Design review of a minibinder against ribonuclease P protein

The target is the ribonuclease P protein component from Bacteroidota.

Target sequence: MTEAYSTDCKKTFSKQEKLCSAKAIENIFANGNSFVAYPLRVVYLFSDEDNKENQYASVMISVAKKKFKRAVKRNRVKRLIREAYRLNKSSLSELLQIHNKRLDIAFLYLKTELPTYAEIEKAMQKAQILLSDKIRKIEQTE

Starting binder sequence: QLNVSLSGYSISELRQYARENGIDYNYDDVDAGEEDVPDEEAPEEVRRYRLLFGVYMYLYLKMFEQQQ

This is the structural model for those sequences.
Amino acid sequence: MTEAYSTDCKKTFSKQEKLCSAKAIENIFANGNSFVAYPLRVVYLFSDEDNKENQYASVMISVAKKKFKRAVKRNRVKRLIREAYRLNKSSLSELLQIHNKRLDIAFLYLKTELPTYAEIEKAMQKAQILLSDKIRKIEQTE
Amino acid sequence: QLNVSLSGYSISELRQYARENGIDYNYDDVDAGEEDVPDEEAPEEVRRYRLLFGVYMYLYLKMFEQQQ
Repeated sequence: MTEAYSTDCKKTFSKQEKLCSAKAIENIFANGNSFVAYPLRVVYLFSDEDNKENQYASVMISVAKKKFKRAVKRNRVKRLIREAYRLNKSSLSELLQIHNKRLDIAFLYLKTELPTYAEIEKAMQKAQILLSDKIRKIEQTE
Repeated sequence: QLNVSLSGYSISELRQYARENGIDYNYDDVDAGEEDVPDEEAPEEVRRYRLLFGVYMYLYLKMFEQQQ
């Protein structure tokens, strides 16, 4: 009966949705936790938001120009990290689905030199194990 | 502790904030897990999102340097 107040929120749904994406970025950096799986710093935030179309995780990758000057090589680093994530994400994705959780991740590259793929994959596998442990601990403490 | 809310900033406001704080916003070679679209071809919304992420990334790393 008193639904008039909710129409303002729905009126800005498109803007609110954009603002919520920007707010998600704000939230991961304000409220997220991190760990180092060298050469990556992994920033992450779990939430209970609905999963959309089997997308349980959102991934952001950053290679700082200040630390790594060449754009072509920075793009190569991003591709290596993205590839390693895709190839090693299956167990984490299943855990997120089972626990009805969403995960926002930022991978921050820490070196000023190109990595090998093997180096990135080893770091990514460590990150996936640590993130999986985090979601299991959420279940246990609840 | 950085209590800066930038999520409502326009692109021009974010650029000004970055300039004022010495943040190189081209610093934001950001891949959000979606298609790799160059900034020149990206919608304004995507460009704003990338810039915002780059600015927050800088602040976040600086915050950890201060905590160490």

All structures and binding effects described here are computed estimates, and none has been tested by experiment.

1. Within the binder, the Y27F edit is predicted to leave affinity for the target about the same. Tyr27, on the binder's strand, rests against target Ala64, whereas Phe27 finds no consistent partner. Neither the hydroxyl nor that contact appears to matter much here, and the starting design remains the incumbent.

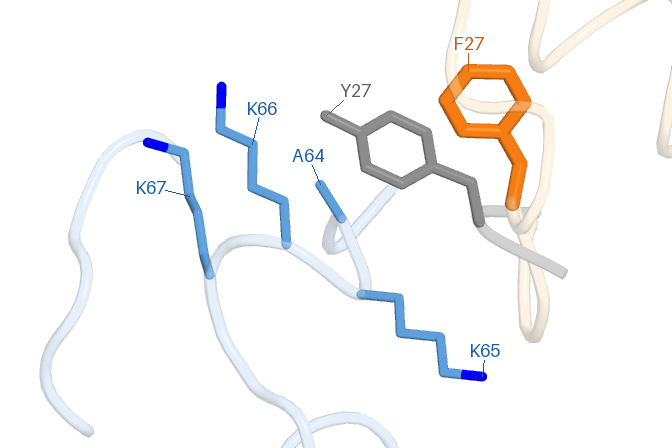
Y27F beside target Ala64, Lys65, Lys66 and Lys67, with the old side chain in gray, the new one in orange and target residues in blue. Only one of the repeated predictions is pictured each time, with dashes for its possible hydrogen bonds; the text counts only contacts that most of the models share.

2. For mutant Y56T, predicted affinity is down. Tyr56, on the binder's second helix, lies against target Ile25, Glu26 and Phe29 and hydrogen bonds to Glu26. The mutant yields no reliable bound structure, so its contacts cannot be compared. Threonine is probably too short to replace either the ring's coverage or the hydroxyl's reach. Tyr56 stays.

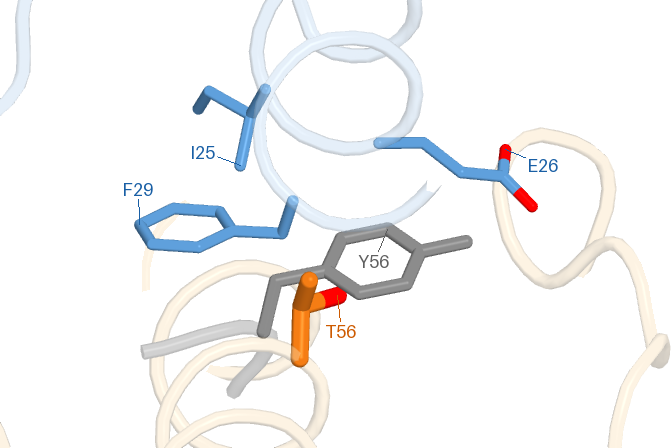
Y56T with target Ile25, Glu26 and Phe29.

3. Introducing V30L into the binder leaves computed affinity essentially unchanged. On the strand, Val30 only grazes target Ile61 and Lys78, while Leu30 meets target Met60 and forms a backbone hydrogen bond with Ile61. Losses elsewhere may offset this: binder Leu6 gives up its backbone bond to target Glu26, and binder Phe53 leaves target Ala106. The edit is not kept.

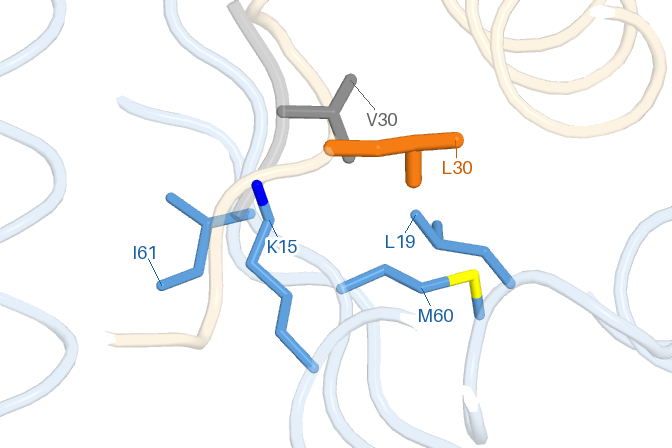
V30L with target Lys15, Leu19, Met60 and Ile61.

4. The F64L edit increases the binder's predicted affinity. Phe64, late in the second helix, leans on target Arg41, whereas Leu64 only brushes Arg41 and Ser34. The gains appear elsewhere: binder Asn26 meets target Lys66, binder Val30 meets target Met60, and binder Asp39 forms a salt bridge with target Lys65. A smaller side chain well suited to a helix may let the rest of the binder settle better. This mutant becomes the incumbent.

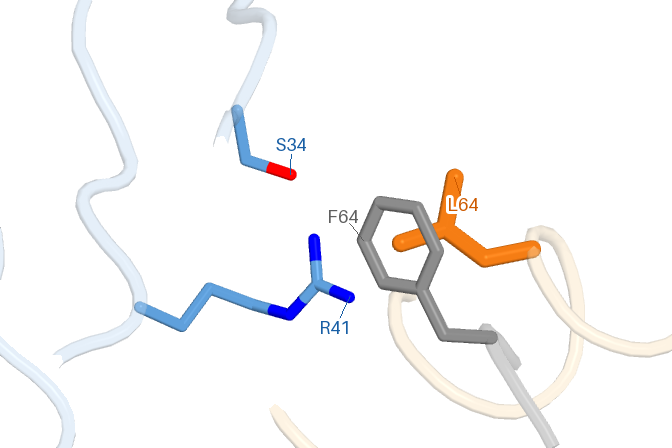
F64L with target Ser34 and Arg41.

5. For mutant Y49R, modelled affinity is up. On the second helix, Arg49 keeps the tyrosine's contacts with target Ser21 and Ile25 and adds a hydrogen bond to the backbone of target Cys20. Arginine offers a nonpolar stem and a hydrogen-donating tip, which plausibly outweighs the contacts lost between binder Asn26 and target Lys66 and between binder Tyr56 and target Ile25. The incumbent now carries F64L and Y49R.

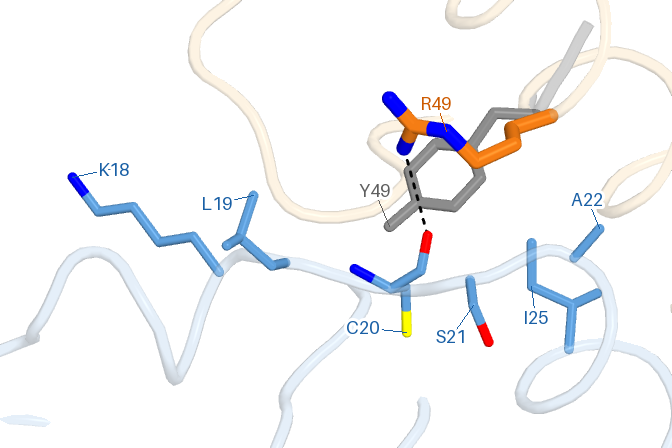
Y49R with target Cys20, Ser21, Ala22 and Ile25.

6. Introducing L52F is predicted to decrease affinity sharply. Leu52, on the second helix, sits against target Ala22 and Ile25, and Phe52 touches these and Glu26 as well. However, binder Leu2, Ser7 and Arg49 lose their packing against target Phe29, Glu26 and Ser21, respectively. The ring probably crowds a snug site and displaces its neighbors. Leu52 stays.

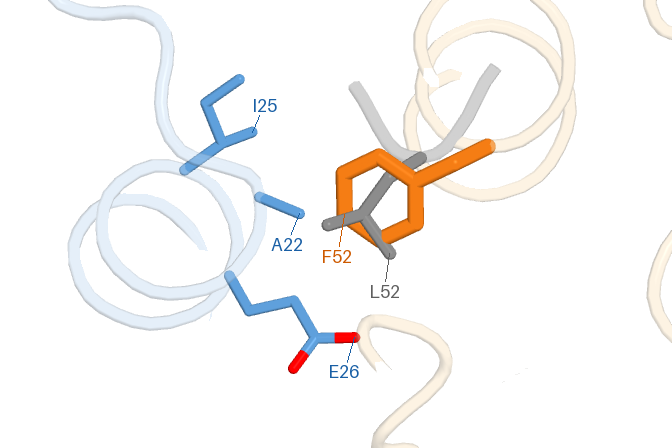
L52F with target Ala22, Ile25 and Glu26.

7. Within the binder, the D29V edit increases computed affinity. Asp29, on the strand, forms a salt bridge with target Arg74, while Val29 merely skims target Met60, Ile61 and Ser62. Nearby, binder Asp28 gains a backbone hydrogen bond with target Val63, and binder Asn26 and Tyr27 reach target Lys65 and Leu108, respectively. Binder Asp36 loses target Asn75, and binder Phe53 loses target Leu108. Valine favors an extended backbone, so better strand pairing may more than repay the lost charge pair. D29V joins the incumbent.

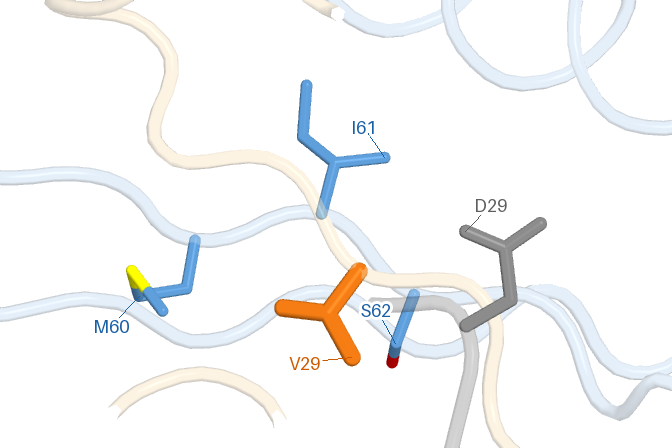
D29V with target Met60, Ile61 and Ser62, the old binder superimposed on the new pose.

8. For mutant L64D, predicted affinity is far down. Asp64 replaces leucine's faint contacts with a salt bridge to target Arg41, which binder Leu61 now touches too. Meanwhile, binder Asp31 and Arg49 lose their hydrogen bonds to the backbone of target Cys20. Aspartate is a poor helix former, and the new charge pair may also pull the binder out of position. Leu64 stays.

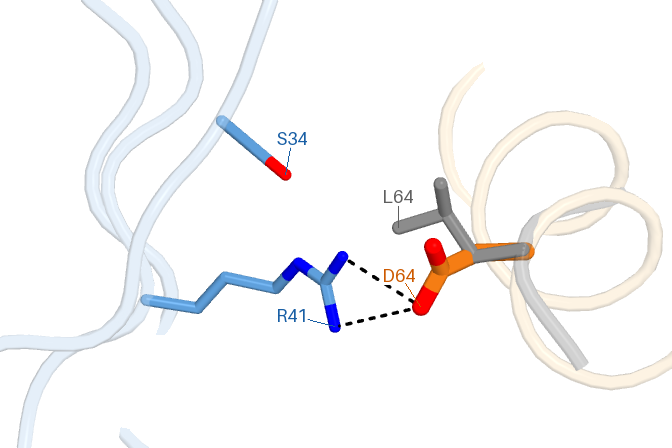
L64D with target Ser34 and Arg41.

9. Introducing Q1F greatly decreases modelled affinity. Gln1, at the tip of the binder's opening loop, hardly reaches target Ala30. In the mutant, Phe1 and Leu2 form backbone hydrogen bonds with target Ala30 and Phe29, respectively, and binder Tyr56 regains target Ile25, while binder Tyr60 loses its bond to the backbone of target Ser34. These contacts do not explain so large a drop. The edit is discarded.

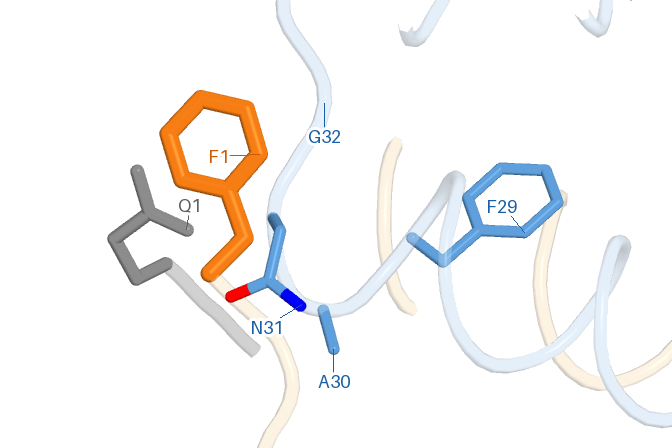
Q1F with target Phe29, Ala30, Asn31 and Gly32.

10. The V30A edit decreases the binder's predicted affinity. In the incumbent, Val30 pairs its backbone with target Ile61 and nestles against Ile61 and Lys78. Ala30 has only glancing contacts with target Ser62 through Lys65 and Leu108. Binder Asp31 loses target Cys20 and Met60, although binder Arg49 gains packing against Cys20. Since leucine is tolerated in the starting design, a branched nonpolar side chain may be needed to hold the strand in place. Val30 stays.

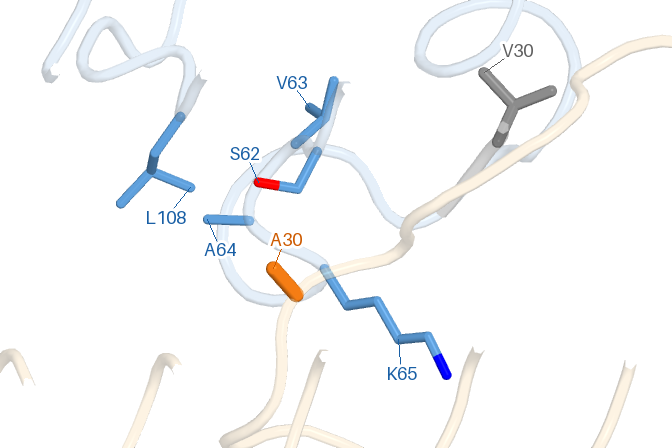
V30A with target Ser62 through Lys65 and Leu108, the old binder superimposed on the new pose.

11. For mutant S5N, computed affinity is down. Ser5, in the opening loop, hydrogen bonds to target Glu26. Asn5 touches that glutamate without bonding to it, and the backbone bond from binder Leu6 to Glu26 also disappears. The short serine hydroxyl seems to hold the loop at a suitable distance from the carboxylate. Ser5 is retained.

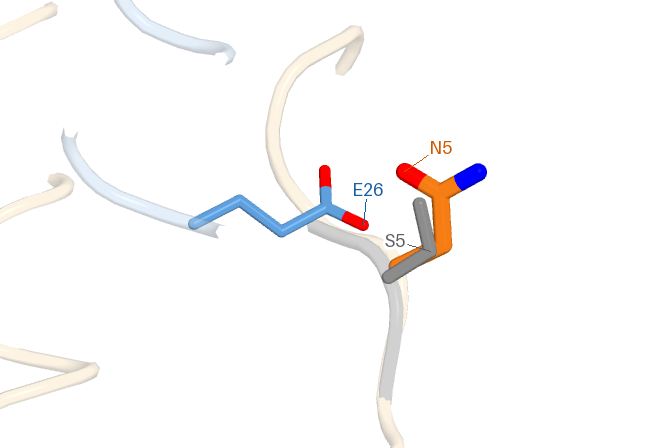
S5N with target Glu26.

12. Introducing F53Y leaves predicted affinity about where it is. Either ring, projecting from the second helix, fits against target Ile25, Phe29, Met60, Ser62 and Ala106, and tyrosine adds a hydrogen bond to Ser62. That bond may only repay the cost of stripping water from a hydroxyl in a largely nonpolar site. The incumbent keeps Phe53.

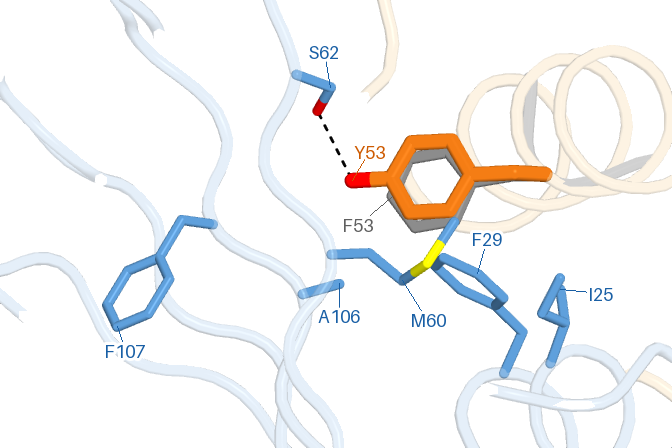
F53Y with target Ile25, Phe29, Met60, Ser62 and Ala106.

13. Within the binder, the D28Y edit is expected to decrease affinity. Asp28 pairs its strand backbone with target Val63, contacts Lys65, and forms salt bridges with Arg74 and Lys78. Tyr28 only grazes target Ala64. Binder Tyr27 picks up backbone bonds with target Lys65 and Lys66, but binder Asn26 and Asp24 lose their holds on those lysines. Removing the charge probably frees the strand to slip. Asp28 stays.

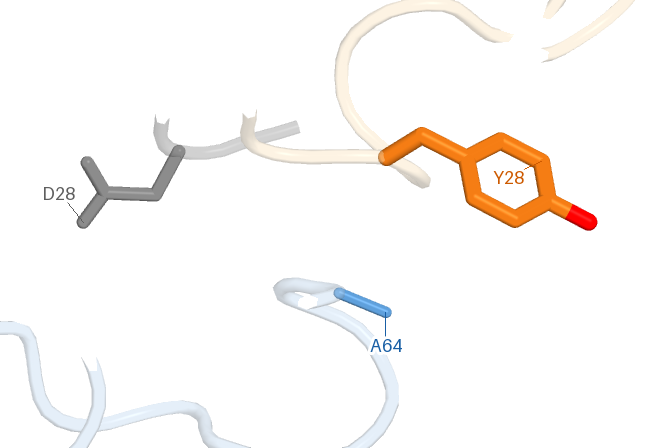
D28Y with target Ala64, the old binder superimposed on the new pose.

14. For mutant L2I, modelled affinity is flat. Leucine and isoleucine both lie against target Phe29 from the opening loop, suggesting that this nonpolar contact is indifferent to where the side chain branches. The incumbent keeps Leu2.

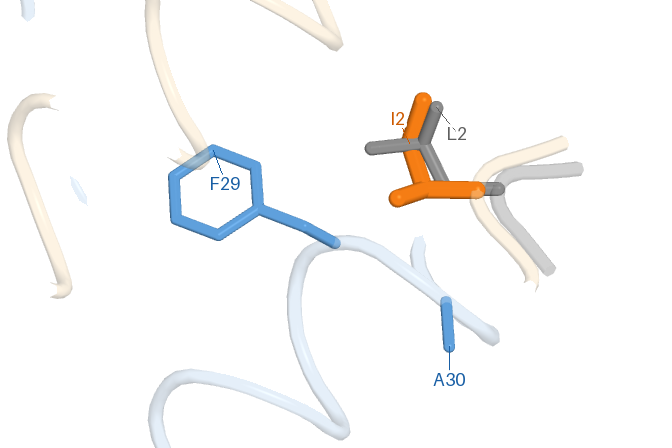
L2I with target Phe29 and Ala30.

15. Introducing D36Y decreases predicted affinity. Asp36, in the loop after the strand, forms a salt bridge with target Lys78, whereas Tyr36 makes only marginal contact with Lys78 and Asn75. Binder Asp28 gains a salt bridge to target Lys65, but binder Asp31 and Arg49 lose their bonds to target Cys20, and Arg49 also leaves target Ala22. This basic patch apparently suits a carboxylate better than a neutral ring. The edit is dropped.

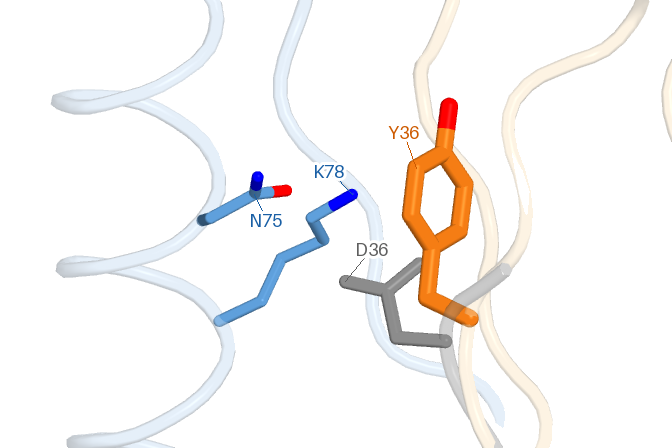
D36Y with target Asn75 and Lys78.

16. The V29Y edit lowers the binder's computed affinity. Tyr29 contacts target Met60 more fully than valine does, but binder Asp31 loses target Met60 and Cys20, and binder Tyr27 loses target Leu108. The bulky ring may disturb the strand on either side. With aspartate also ranking below valine, this position seems to prefer a compact, uncharged residue. Val29 stays.

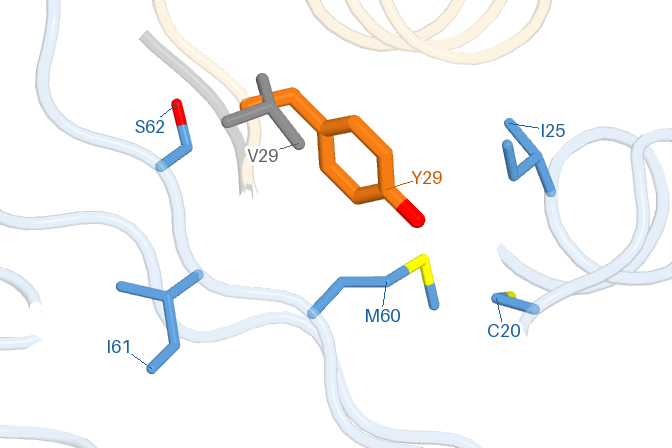
V29Y with target Cys20, Ile25, Met60, Ile61 and Ser62.

17. For mutant D28L, predicted affinity is down. Leu28 makes no lasting contact with the target, forfeiting the salt bridges to Arg74 and Lys78 and the backbone bond to Val63. Binder Asn26, Tyr27 and Asp31 also lose contacts, though binder Phe53 regains target Leu108. An aliphatic and an aromatic replacement both fall short, which points to the negative charge as the useful feature. Asp28 is retained.

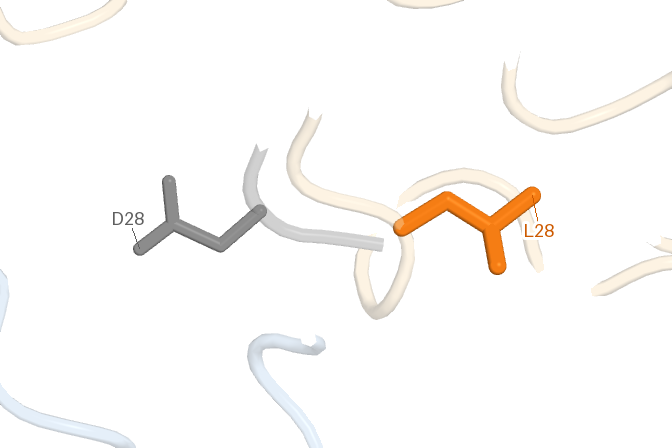
D28L with the old binder superimposed on the new pose and no target residue near enough to draw.

18. Introducing L61D decreases modelled affinity. Leu61, on the second helix, rests on target Leu108, which Asp61 scarcely reaches. Binder Asp24 also loses its salt bridge to target Lys66, binder Asp28 its contact with target Lys65, and binder Tyr60 its bond to the backbone of target Ser34. A short, charged side chain is probably a poor partner for this nonpolar spot. Leu61 stays.

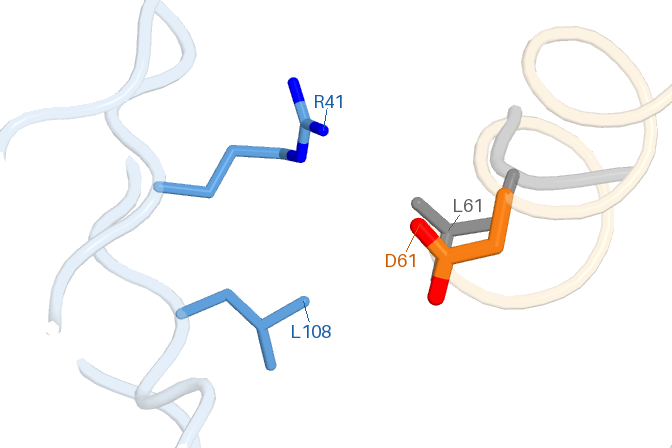
L61D with target Arg41 and Leu108.

19. Within the binder, the M57Y edit is predicted to decrease affinity. Met57, on the second helix, spans target Phe29 and Leu108, and Tyr57 keeps both while reaching Arg41. Binder Phe53 gains Leu108 and binder Asp28 forms a salt bridge with target Lys65, but binder Tyr27 and Leu61 lose Leu108, and binder Arg49 loses target Ala22. Flexible methionine may share this space more easily than a rigid ring. The incumbent stands.

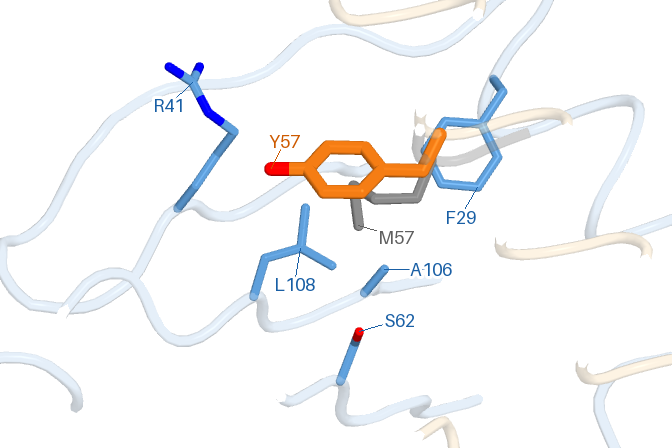
M57Y with target Phe29, Arg41 and Leu108.

The best design overall carries D29V, Y49R and F64L, and its predicted binding is far better than that of the starting design.

Final binder sequence: QLNVSLSGYSISELRQYARENGIDYNYDVVDAGEEDVPDEEAPEEVRRRRLLFGVYMYLYLKMLEQQQ

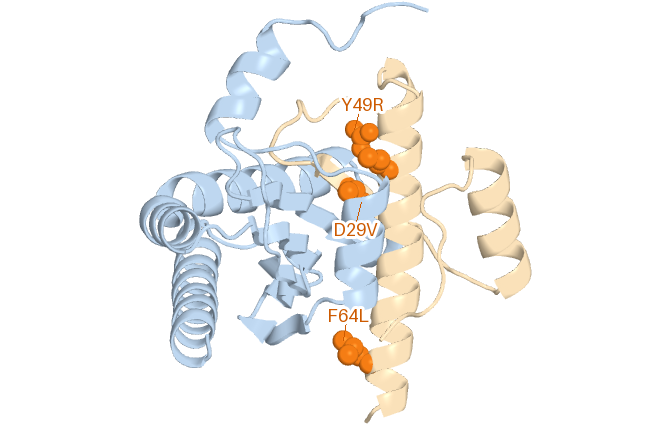
The final complex, with the target in pale blue, the binder in pale orange and side chains that differ from the start as orange spheres.

The predictions favor a binder helix that covers the target's nonpolar surface around Ile25, Phe29, Met60 and Leu108 without crowding it. On the binder, that means leucine at 52 and 61, phenylalanine or tyrosine at 53, and flexible methionine at 57. Arg49 and Tyr56 combine packing with hydrogen bonds to target Cys20 and Glu26, respectively. Binder Tyr60 does likewise at target Ser34, although no mutant tests it. In the opening loop, the favored choices are serine at 5, which joins Leu6 and Ser7 in bonding to target Glu26, and leucine or isoleucine at 2.

They also favor a binder strand that pairs its backbone with target Ile61 and Val63, with compact valine at 29 and a branched nonpolar residue at 30. Acidic side chains are preferred at binder 28, facing target Arg74 and Lys78, and at binder 36, facing Lys78.

The computed results argue against the aromatic replacements tried at binder positions 1, 29, 52 and 57, against shrinking 30 or 56, against removing the charge at 28 or 36, and against aspartate at 61 or 64, where leucine ranks best. A new contact at the edited residue is an unreliable guide: L64D gains a salt bridge and is predicted to bind far worse, while D29V gives one up and is predicted to bind better. Each edit is best judged by what happens across the whole interface.